The target is a DUF952 domain-containing protein from Acidobacteriota, possibly a single domain of it, with this sequence: MSIYHIVDPETWEALEDSEPYAAGSLETEGFIHCSFKHQLAGVLERYYKGSGRLVILEIDPERLDVELVTEPSTGGEEYPHIYGKINKEAVCGTMNVLAPEDD

The site centers on the target's run from Glu67 to Glu78, where two strands flank a turn at Thr74 and Gly75. Helical residues Thr28, Glu29, Arg46 and Tyr47 and loop residues Phe31 and Tyr83 complete it.

The binder is an 88-residue helical minibinder that starts as: SRARTRRQIEQTQRRIPRAQFSIPIHQAMYRQDARELAALRRSRRRSRARERQLEMFMRDHAAGVPALHEYLQRLRARLRALRRRYGQ

The two are predicted to dock like this:
């Protein structure tokens, strides 16, 4: 089943075609934050209000070349975490979305 | 198989220090958000939306800590069970 990662458009659009993606959290936390499909709306609502345009990466876990671990994270719920850079071959789709507006 | 059990042991062993490392990160993020919230409340440019967001981030980081402690308990129990199987 696909997992999803939220990235700002400028970061995503700046990558070279074969360049693997490294989120800032890889340095600071040791992994890249991802979501299952049912978690995605809640993540956007809780953490991305007011962020404007976002890109959502759809990732095929079977094509990753690093470890994927589902474990507790922010809020205490389990989330999929990628322990390394995301190879472009694992990105099977992208979606442009507008983050929820601030209250 | 014995080789599969060894791989499961190594995998579980790697996850323990990763989860241990995440706990102080959540605690540090909680403290950073608390400092920002306090500064925002003192500011002439207050934003109730941002205050609510910071309060929610703090709750979420605080909730992550006990969940990670429970997860660590499960990982350690799993490691003990795998080692018993491997030692048979």
């Amino acid at each position: 089943m696909s997992i999803y990662h939220i990235v700002d458009p400028e970061t995503w659009e700046a990558l070279e075609d074969s360049e693997p993606y490294a989120a800032g959290s890889l340095e600071t936390e040791g992994f890249i934050h991802c979501s299952f499909k049912h978690q995605l709306a809640g993540v956007l609502e809780r953490y991305y209000k007011g962020s404007g345009r976002l890109v959502i990466l759809e990732i095929d876990p079977e094509r990753l070349d690093v470890e994927l671990v589902t474990e507790p994270s922010t809020g205490g719920e389990e989330y999929p975490h990628i322990y390394g850079k995301i190879n472009k071959e694992a990105v099977c789709g992208t979606m442009n979305v507008l983050a929820p507006e601030d209250d | 198989s014995r080789a599969r059990t060894r791989r499961q042991i190594e995998q579980t062993q790697r996850r323990i220090p990763r989860a241990q490392f995440s706990i102080p990160i959540h605690q540090a993020m909680y403290r950073q958000d608390a400092r920002e919230l306090a500064a925002l409340r003192r500011s002439r440019r207050r934003s109730r939306a941002r205050e609510r967001q910071l309060e929610m981030f703090m709750r979420d980081h605080a909730a992550g800590v006990p969940a990670l402690h429970e997860y660590l308990q499960r990982l350690r129990a799993r490691l003990r069970a795998l080692r018993r199987r491997y030692g048979q």

From its first helix, Arg14, Arg15 and Arg18 converge on target Glu67. Its second helix passes target Arg46 and Tyr47, crosses the turn and reaches target Glu78. All structures here are computed, and every verdict on binding is a prediction drawn from them, with nothing measured. Each mutant is made in the best binder so far, the current lead, and compared with it.

The first mutant changes arginine 14 to tyrosine, phenylalanine 57 to valine and tyrosine 71 to lysine. Arg14 forms a salt bridge with target Glu67, Phe57 rests on target Tyr47, and Tyr71 lies against target Glu71 and Pro72. The calculation strongly disfavors it. No reliable pose emerges, so I can only suspect that losing a charge pair and both aromatic contacts is too much at once.

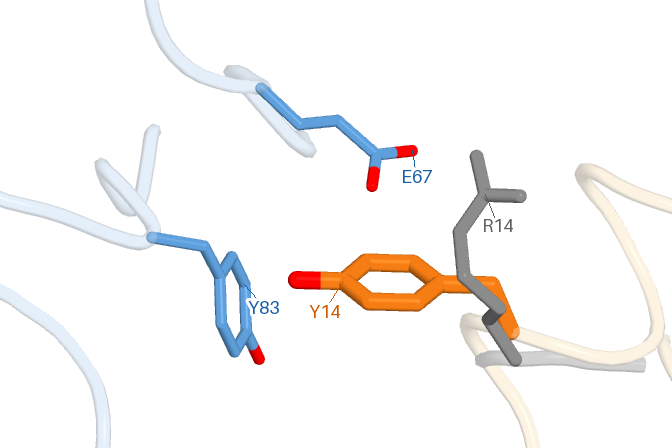
Arginine 14 to tyrosine, laid onto the earlier pose, with the old side chain gray, the new one orange, and target Glu67 and Tyr83 blue. In every panel, a dashed line is a polar contact in that particular model; the description keeps to bonds found in a majority of the models.

Next come phenylalanine 21 to tyrosine, alanine 49 to lysine and tyrosine 71 to glutamine. Phe21 only grazes target Thr28 and Glu29, as Ala49 does target Asp103, while Tyr71 covers target Glu71 and Pro72. This mutant comes out far behind in the prediction and cannot be placed with confidence. Tyr71 is the natural suspect, since it alone had substantial contacts.

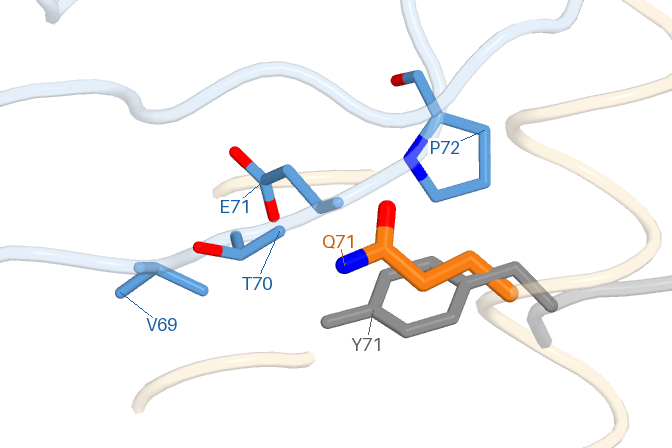
Tyrosine 71 to glutamine, laid onto the earlier pose beside target Glu71 and Pro72.

Another mutant takes arginine 52 to histidine, aspartate 60 to glutamine and leucine 68 to valine. Arg52 brushes target Asp103, and Leu68 sits on target Pro72. Asp60 pairs with target Arg46, hydrogen-bonds to target Tyr47, and lies against the turn, its backbone bonded to that of target Gly75. The set is predicted to diminish binding sharply. There is no dependable pose to inspect, but neutral glutamine cannot keep the salt bridge, and valine may fall short of the proline.

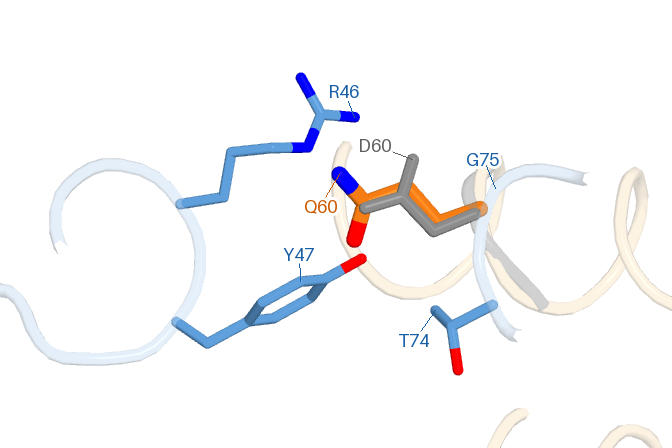
Aspartate 60 to glutamine, laid onto the earlier pose among target Arg46, Tyr47, Thr74 and Gly75.

Histidine 26 to asparagine, methionine 29 to histidine and glutamine 53 to glutamate follow. His26 contacts target Thr74, Met29 contacts target Glu29, and Gln53 skims target Arg46, Tyr47 and Lys49. In silico the mutant underperforms badly, with no convincing pose. A glutamate near basic residues looks reasonable on paper, and the contacts do not reveal which substitution is responsible.

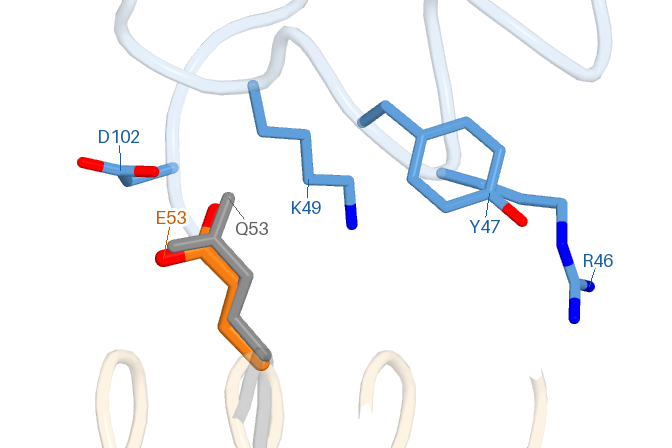
Glutamine 53 to glutamate, laid onto the earlier pose near target Arg46, Tyr47, Lys49 and Asp102.

The next combination is phenylalanine 21 to histidine, histidine 26 to glutamine and alanine 63 to leucine. Phe21 is at the fringe of target Thr28 and Glu29, His26 leans on target Thr74, and Ala63 on target Gly75. The calculation favors this mutant, and it becomes the current lead. Gln26 now hydrogen-bonds to target Thr74, and binder His61 settles against the same threonine. Leu63 keeps the glycine contact, while His21 has no lasting partner. A better grip on the turn is the likely gain, though no substitution is tested alone.

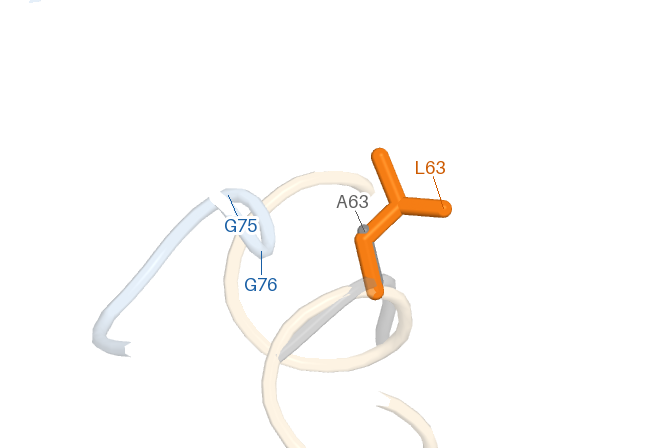
Alanine 63 to leucine, next to target Gly75 and Gly76.

Onto that lead go threonine 5 to isoleucine, isoleucine 25 to phenylalanine and aspartate 33 to asparagine. Only Ile25 has a steady partner, target Glu29. The mutant comes out ahead in the prediction, so all three are carried forward. Phe25 stays on that glutamate, binder Met29 leaves it, and binder Gln26 adds close packing against target Thr74. The ring may cover the glutamate's aliphatic stem better, although the other substitutions could contribute indirectly.

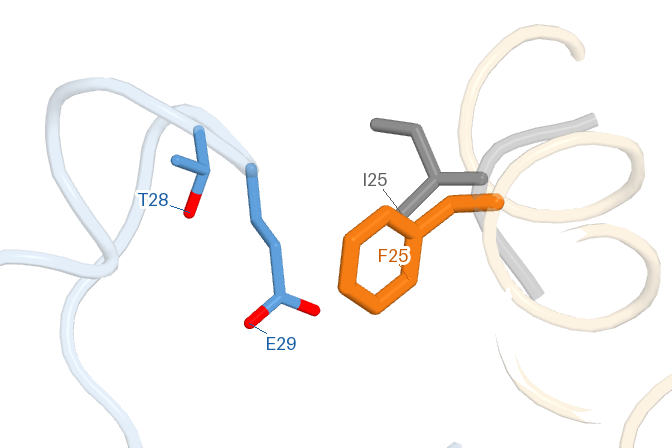
Isoleucine 25 to phenylalanine, beside target Thr28 and Glu29.

Now take arginine 18 to phenylalanine, aspartate 60 to leucine and leucine 63 to serine. Arg18 pairs with target Glu67 and lies on target Tyr83, Asp60 holds target Arg46, Tyr47 and Gly75, and Leu63 also meets that glycine. A large loss of binding is predicted. The pose shifts, with Phe18 against target Phe31, Glu71 and His81. Leu60 keeps only the glycine contacts, and Ser63 hardly reaches the turn. Binder Met56 and Phe57 leave target Arg46 and Tyr47, binder Phe25 and Met29 move onto that tyrosine, and binder Arg50 ends up near the like-charged target Lys49. Apparently the new hydrophobic contacts cannot replace the salt bridges that position the helices.

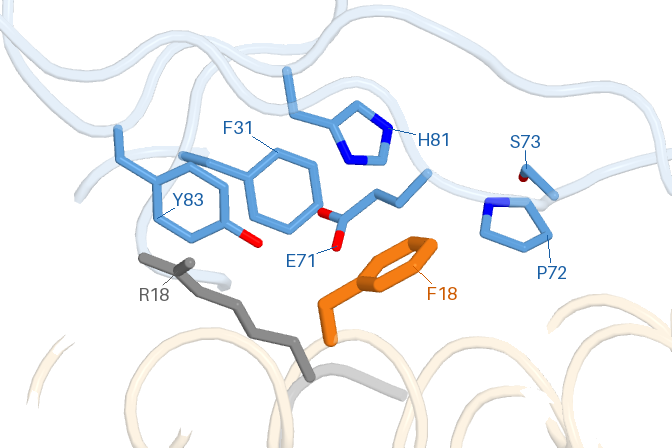
Arginine 18 to phenylalanine, with the old binder laid onto the new pose, near target Phe31, Glu71, His81 and Tyr83.

The following mutant returns glutamine 26 to histidine and leucine 63 to alanine, and changes leucine 40 to asparagine. Gln26 bonds to target Thr74, Leu63 touches target Gly75, and Leu40 has no regular target contact. It comes out about level in the prediction, and the current lead stays. His26 touches the threonine without the hydrogen bond, binder His61 loses it, and Ala63 still meets the glycine. That cautions against giving the hydrogen bond too much credit for the earlier gain.

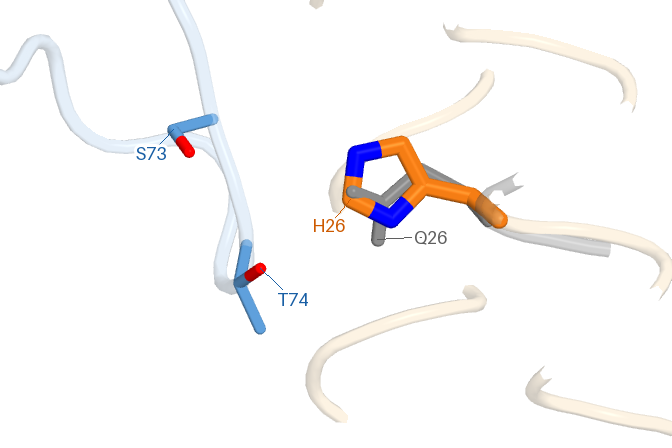
Glutamine 26 to histidine, beside target Ser73 and Thr74.

Arginine 18 to tryptophan comes with glutamine 53 to glutamate and leucine 63 to histidine. Arg18 engages target Glu67 and Tyr83, Gln53 lightly touches target Arg46 and Lys49, and Leu63 rests on target Gly75. The result is heavily disfavored by the calculation. Again the binder moves, with Trp18 against target Phe31, Glu71, Ser73 and His81. Glu53 pairs with target Lys49 but also approaches target Glu45, His63 scarcely meets the turn, and binder Phe25 and Gln26 lose their partners. Both aromatics at position 18 find the same patch, which suggests they draw the binder out of register.

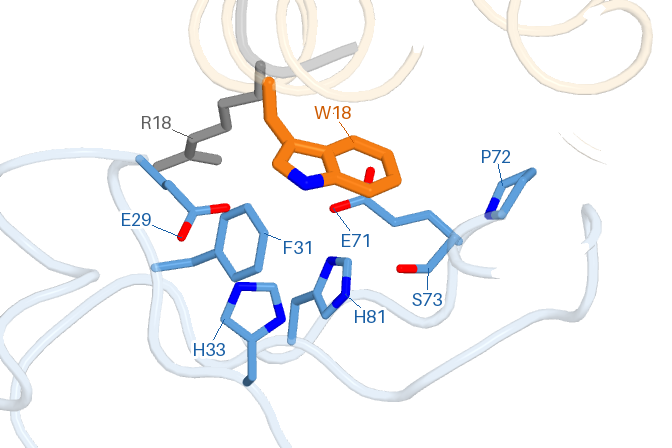
Arginine 18 to tryptophan, with the old binder laid onto the new pose, near target Phe31, Glu71, Ser73 and His81.

Then come arginine 18 to leucine, phenylalanine 57 to methionine and tyrosine 71 to histidine. Arg18 bridges to target Glu67, Phe57 meets target Tyr47, and Tyr71, in this lead, hydrogen-bonds to target Glu71 while covering it and Pro72. This mutant underperforms by a wide margin in silico. No trustworthy pose results, perhaps because separate parts of the interface are disturbed together.

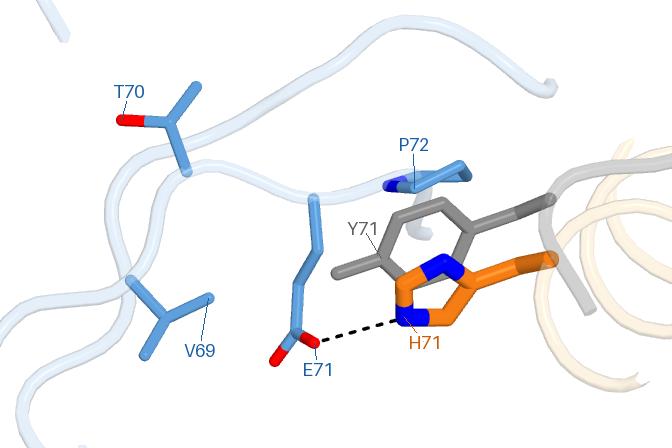
Tyrosine 71 to histidine, alongside target Val69, Thr70, Glu71 and Pro72.

Within the second helix, a mutant combines phenylalanine 57 to valine, leucine 63 to phenylalanine and tyrosine 71 to alanine. The old residues contact the target at Tyr47, at Gly75, and at Glu71 and Pro72, respectively. In the prediction it falls far behind, and its placement is uncertain. I infer that a new ring at the turn does not make up for those removed on either side.

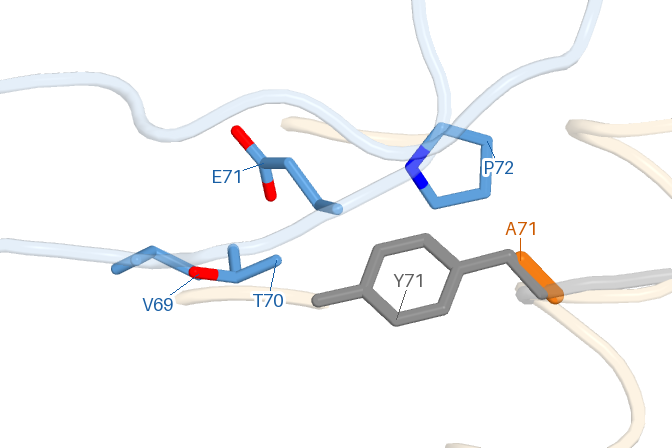
Tyrosine 71 to alanine, laid onto the earlier pose by target Glu71 and Pro72.

The next set is phenylalanine 57 to histidine, tyrosine 71 to phenylalanine and arginine 74 to valine. Phe57 sits on target Tyr47, Tyr71 bonds to target Glu71, and Arg74 pairs with target Glu78. These substitutions are predicted to diminish binding greatly. His57 keeps the tyrosine contact and bonds to the backbone of target Arg46, and Phe71 still covers target Glu71 and Pro72. However, the hydrogen bond from position 71 is gone, Val74 has no steady partner, and binder Arg15 loses its bridge to target Glu67. With the ring packing preserved, the lost polar contacts are the likeliest cause.

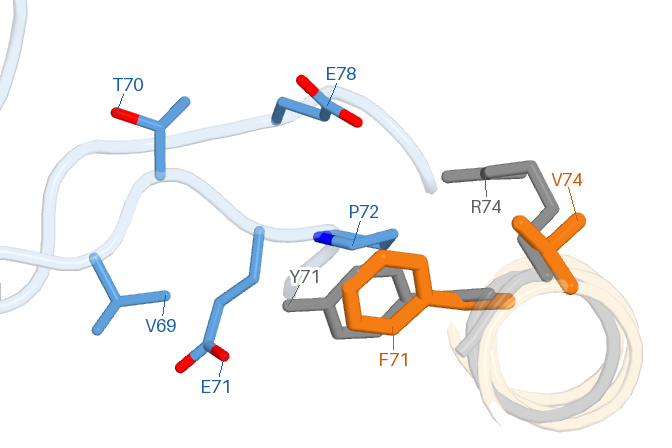
Tyrosine 71 to phenylalanine and arginine 74 to valine, with target Glu71, Pro72 and Glu78.

Arginine 14 to alanine, arginine 15 to phenylalanine and aspartate 60 to histidine arrive together. Both arginines pair with target Glu67, Arg15 also touches target Val69, and Asp60 links target Arg46, Tyr47 and Gly75. The calculation disfavors this mutant strongly and settles on no clear pose. Removing complementary charges from both helices plausibly accounts for it.

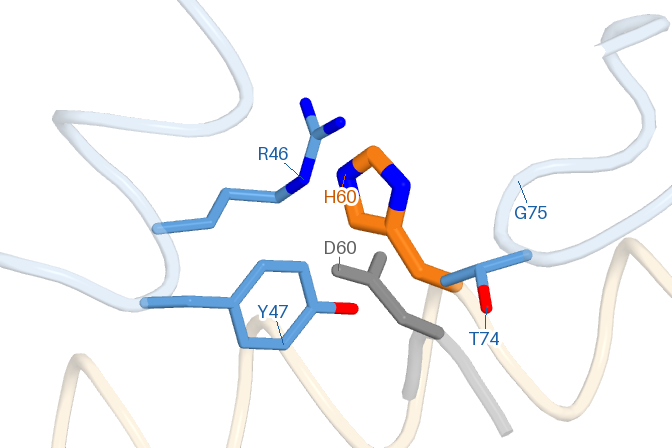
Aspartate 60 to histidine, among target Arg46, Tyr47, Thr74 and Gly75.

Another mutant carries phenylalanine 25 to valine, glutamine 26 to histidine and glycine 64 to alanine. Phe25 lies on target Glu29, Gln26 bonds to target Thr74, and Gly64 just skirts target Ser73, Gly75 and Gly76. In silico it roughly matches the current lead, which is kept. Val25 holds the glutamate contact, His26 and Ala64 reach target Ser73, and binder Ala67 meets target Pro72. That added packing may offset the loss of the hydrogen bonds from binder positions 26 and 71 and of binder His61's contact.

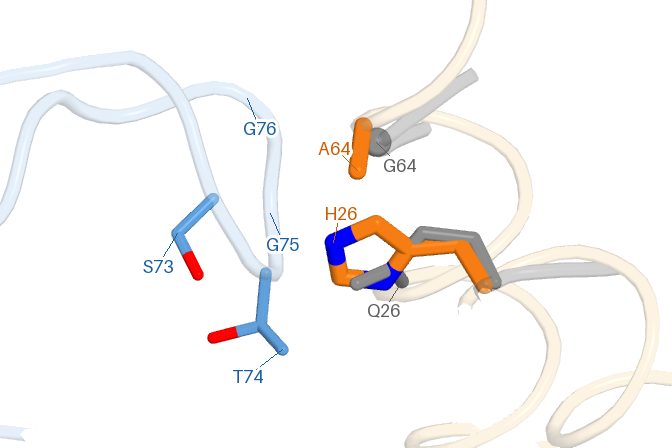
Glutamine 26 to histidine and glycine 64 to alanine, around target Ser73, Thr74, Gly75 and Gly76.

Next are phenylalanine 25 to leucine, phenylalanine 57 to leucine and tyrosine 71 to asparagine. These rings meet the target at Glu29, at Tyr47, and at Glu71 and Pro72, respectively. The mutant comes out a long way behind in the prediction. Both leucines keep their partners, but Asn71 retains only the proline. Binder Gln26 loses its hydrogen bond and Leu63 its glycine contact, while binder Gln53 gains a bond to the backbone of target Tyr47. Asparagine is probably too short to do tyrosine's job, though the leucines may share the cost.

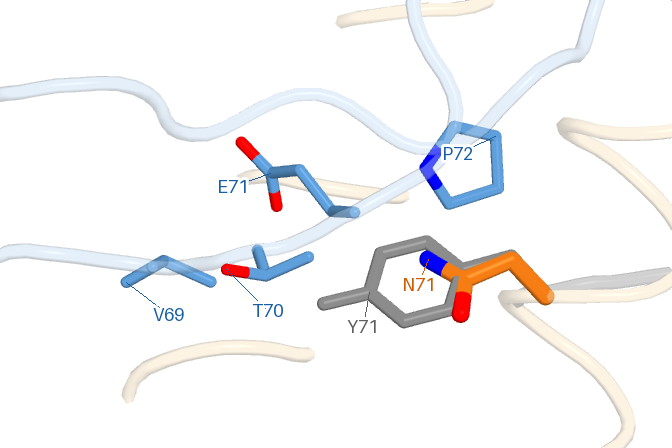
Tyrosine 71 to asparagine, alongside target Glu71 and Pro72.

Glutamine 26 to glutamate is combined with leucine 40 to asparagine and leucine 63 to alanine. Gln26 bonds to target Thr74, Leu40 lacks a steady partner, and Leu63 contacts target Gly75. Predicted binding is essentially unchanged, so the current lead stands. Glu26 keeps the hydrogen bond despite the nearby negative charge of target Glu29, and Ala63 keeps the glycine contact. These positions seem to allow some latitude.

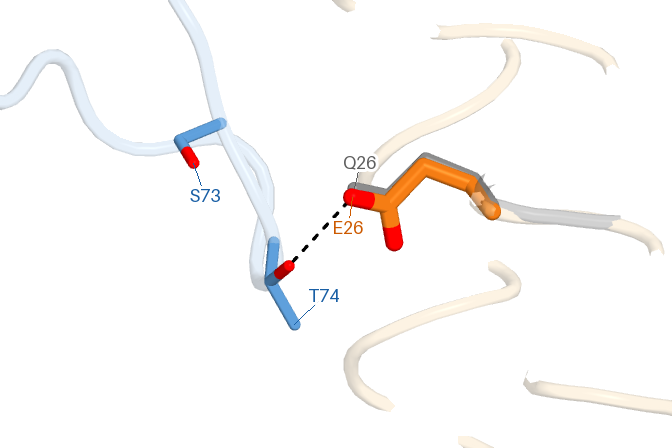
Glutamine 26 to glutamate, beside target Ser73 and Thr74.

A further mutant changes proline 24 to glutamine, phenylalanine 25 to tyrosine and leucine 63 to alanine. Pro24 makes no sustained target contact, Phe25 rests on target Glu29, and Leu63 on target Gly75. It outperforms the current lead in silico and replaces it. Tyr25 and Ala63 keep the same partners and Gln24 gains none, so their contacts do not explain the improvement. Removing a proline may steady the first helix, or tyrosine may suit the polar surroundings better.

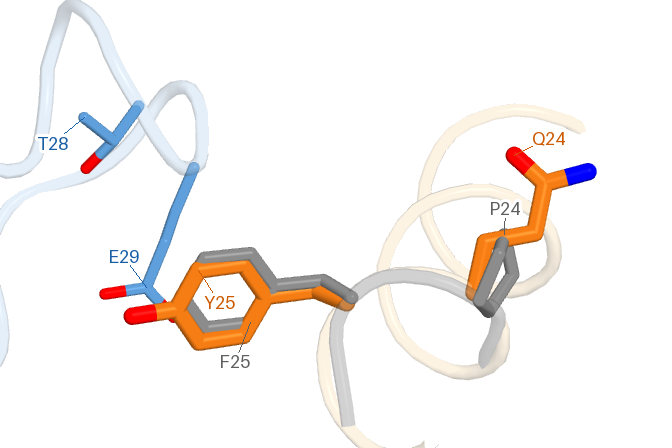
Phenylalanine 25 to tyrosine and proline 24 to glutamine, near target Thr28 and Glu29.

That mutant is the best design overall: SRARIRRQIEQTQRRIPRAQHSIQYQQAMYRQNARELAALRRSRRRSRARERQLEMFMRDHAAGVPALHEYLQRLRARLRALRRRYGQ

It differs from the start by Ile5, His21, Gln24, Tyr25, Gln26 and Asn33, with position 63 back at alanine. It comes out far ahead of the starting design in the prediction, with a confidently modeled interface in which His21 joins Tyr25 on target Glu29.

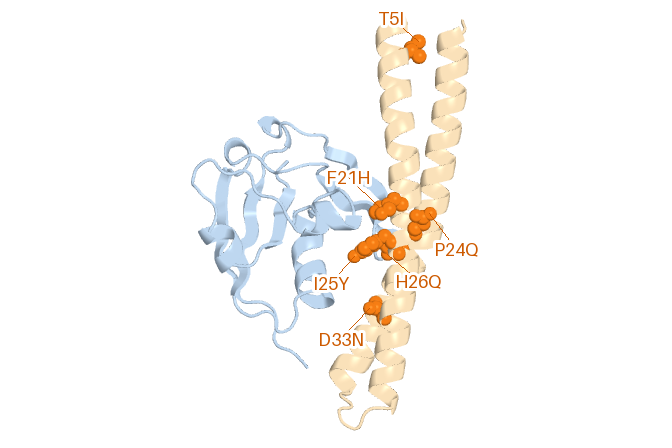
The whole final complex, with the target pale blue, the binder pale orange, and side chains that differ from the start as orange spheres.

For this target, the predictions favor a binder that matches its charges: arginines at 14, 15 and 18 around target Glu67, aspartate at 60 for target Arg46 and Tyr47, and arginine at 74 for target Glu78. They also favor phenylalanine at 57 against target Tyr47, and tyrosine at 71, which both covers target Pro72 and hydrogen-bonds to target Glu71. Every mutant that alters any of these falls far behind, though always with other substitutions present, so their individual weights are inferred.

The room for adjustment lies in the middle of the first helix and opposite the turn. There the best-predicted design has an aromatic at 25 over target Glu29, a polar side chain at 26 for target Thr74, and no proline at 24, while either alanine or leucine serves at 63 against target Gly75. The predictions argue against putting an aromatic at 18, trimming Tyr71, or trading the salt bridges for hydrophobic bulk.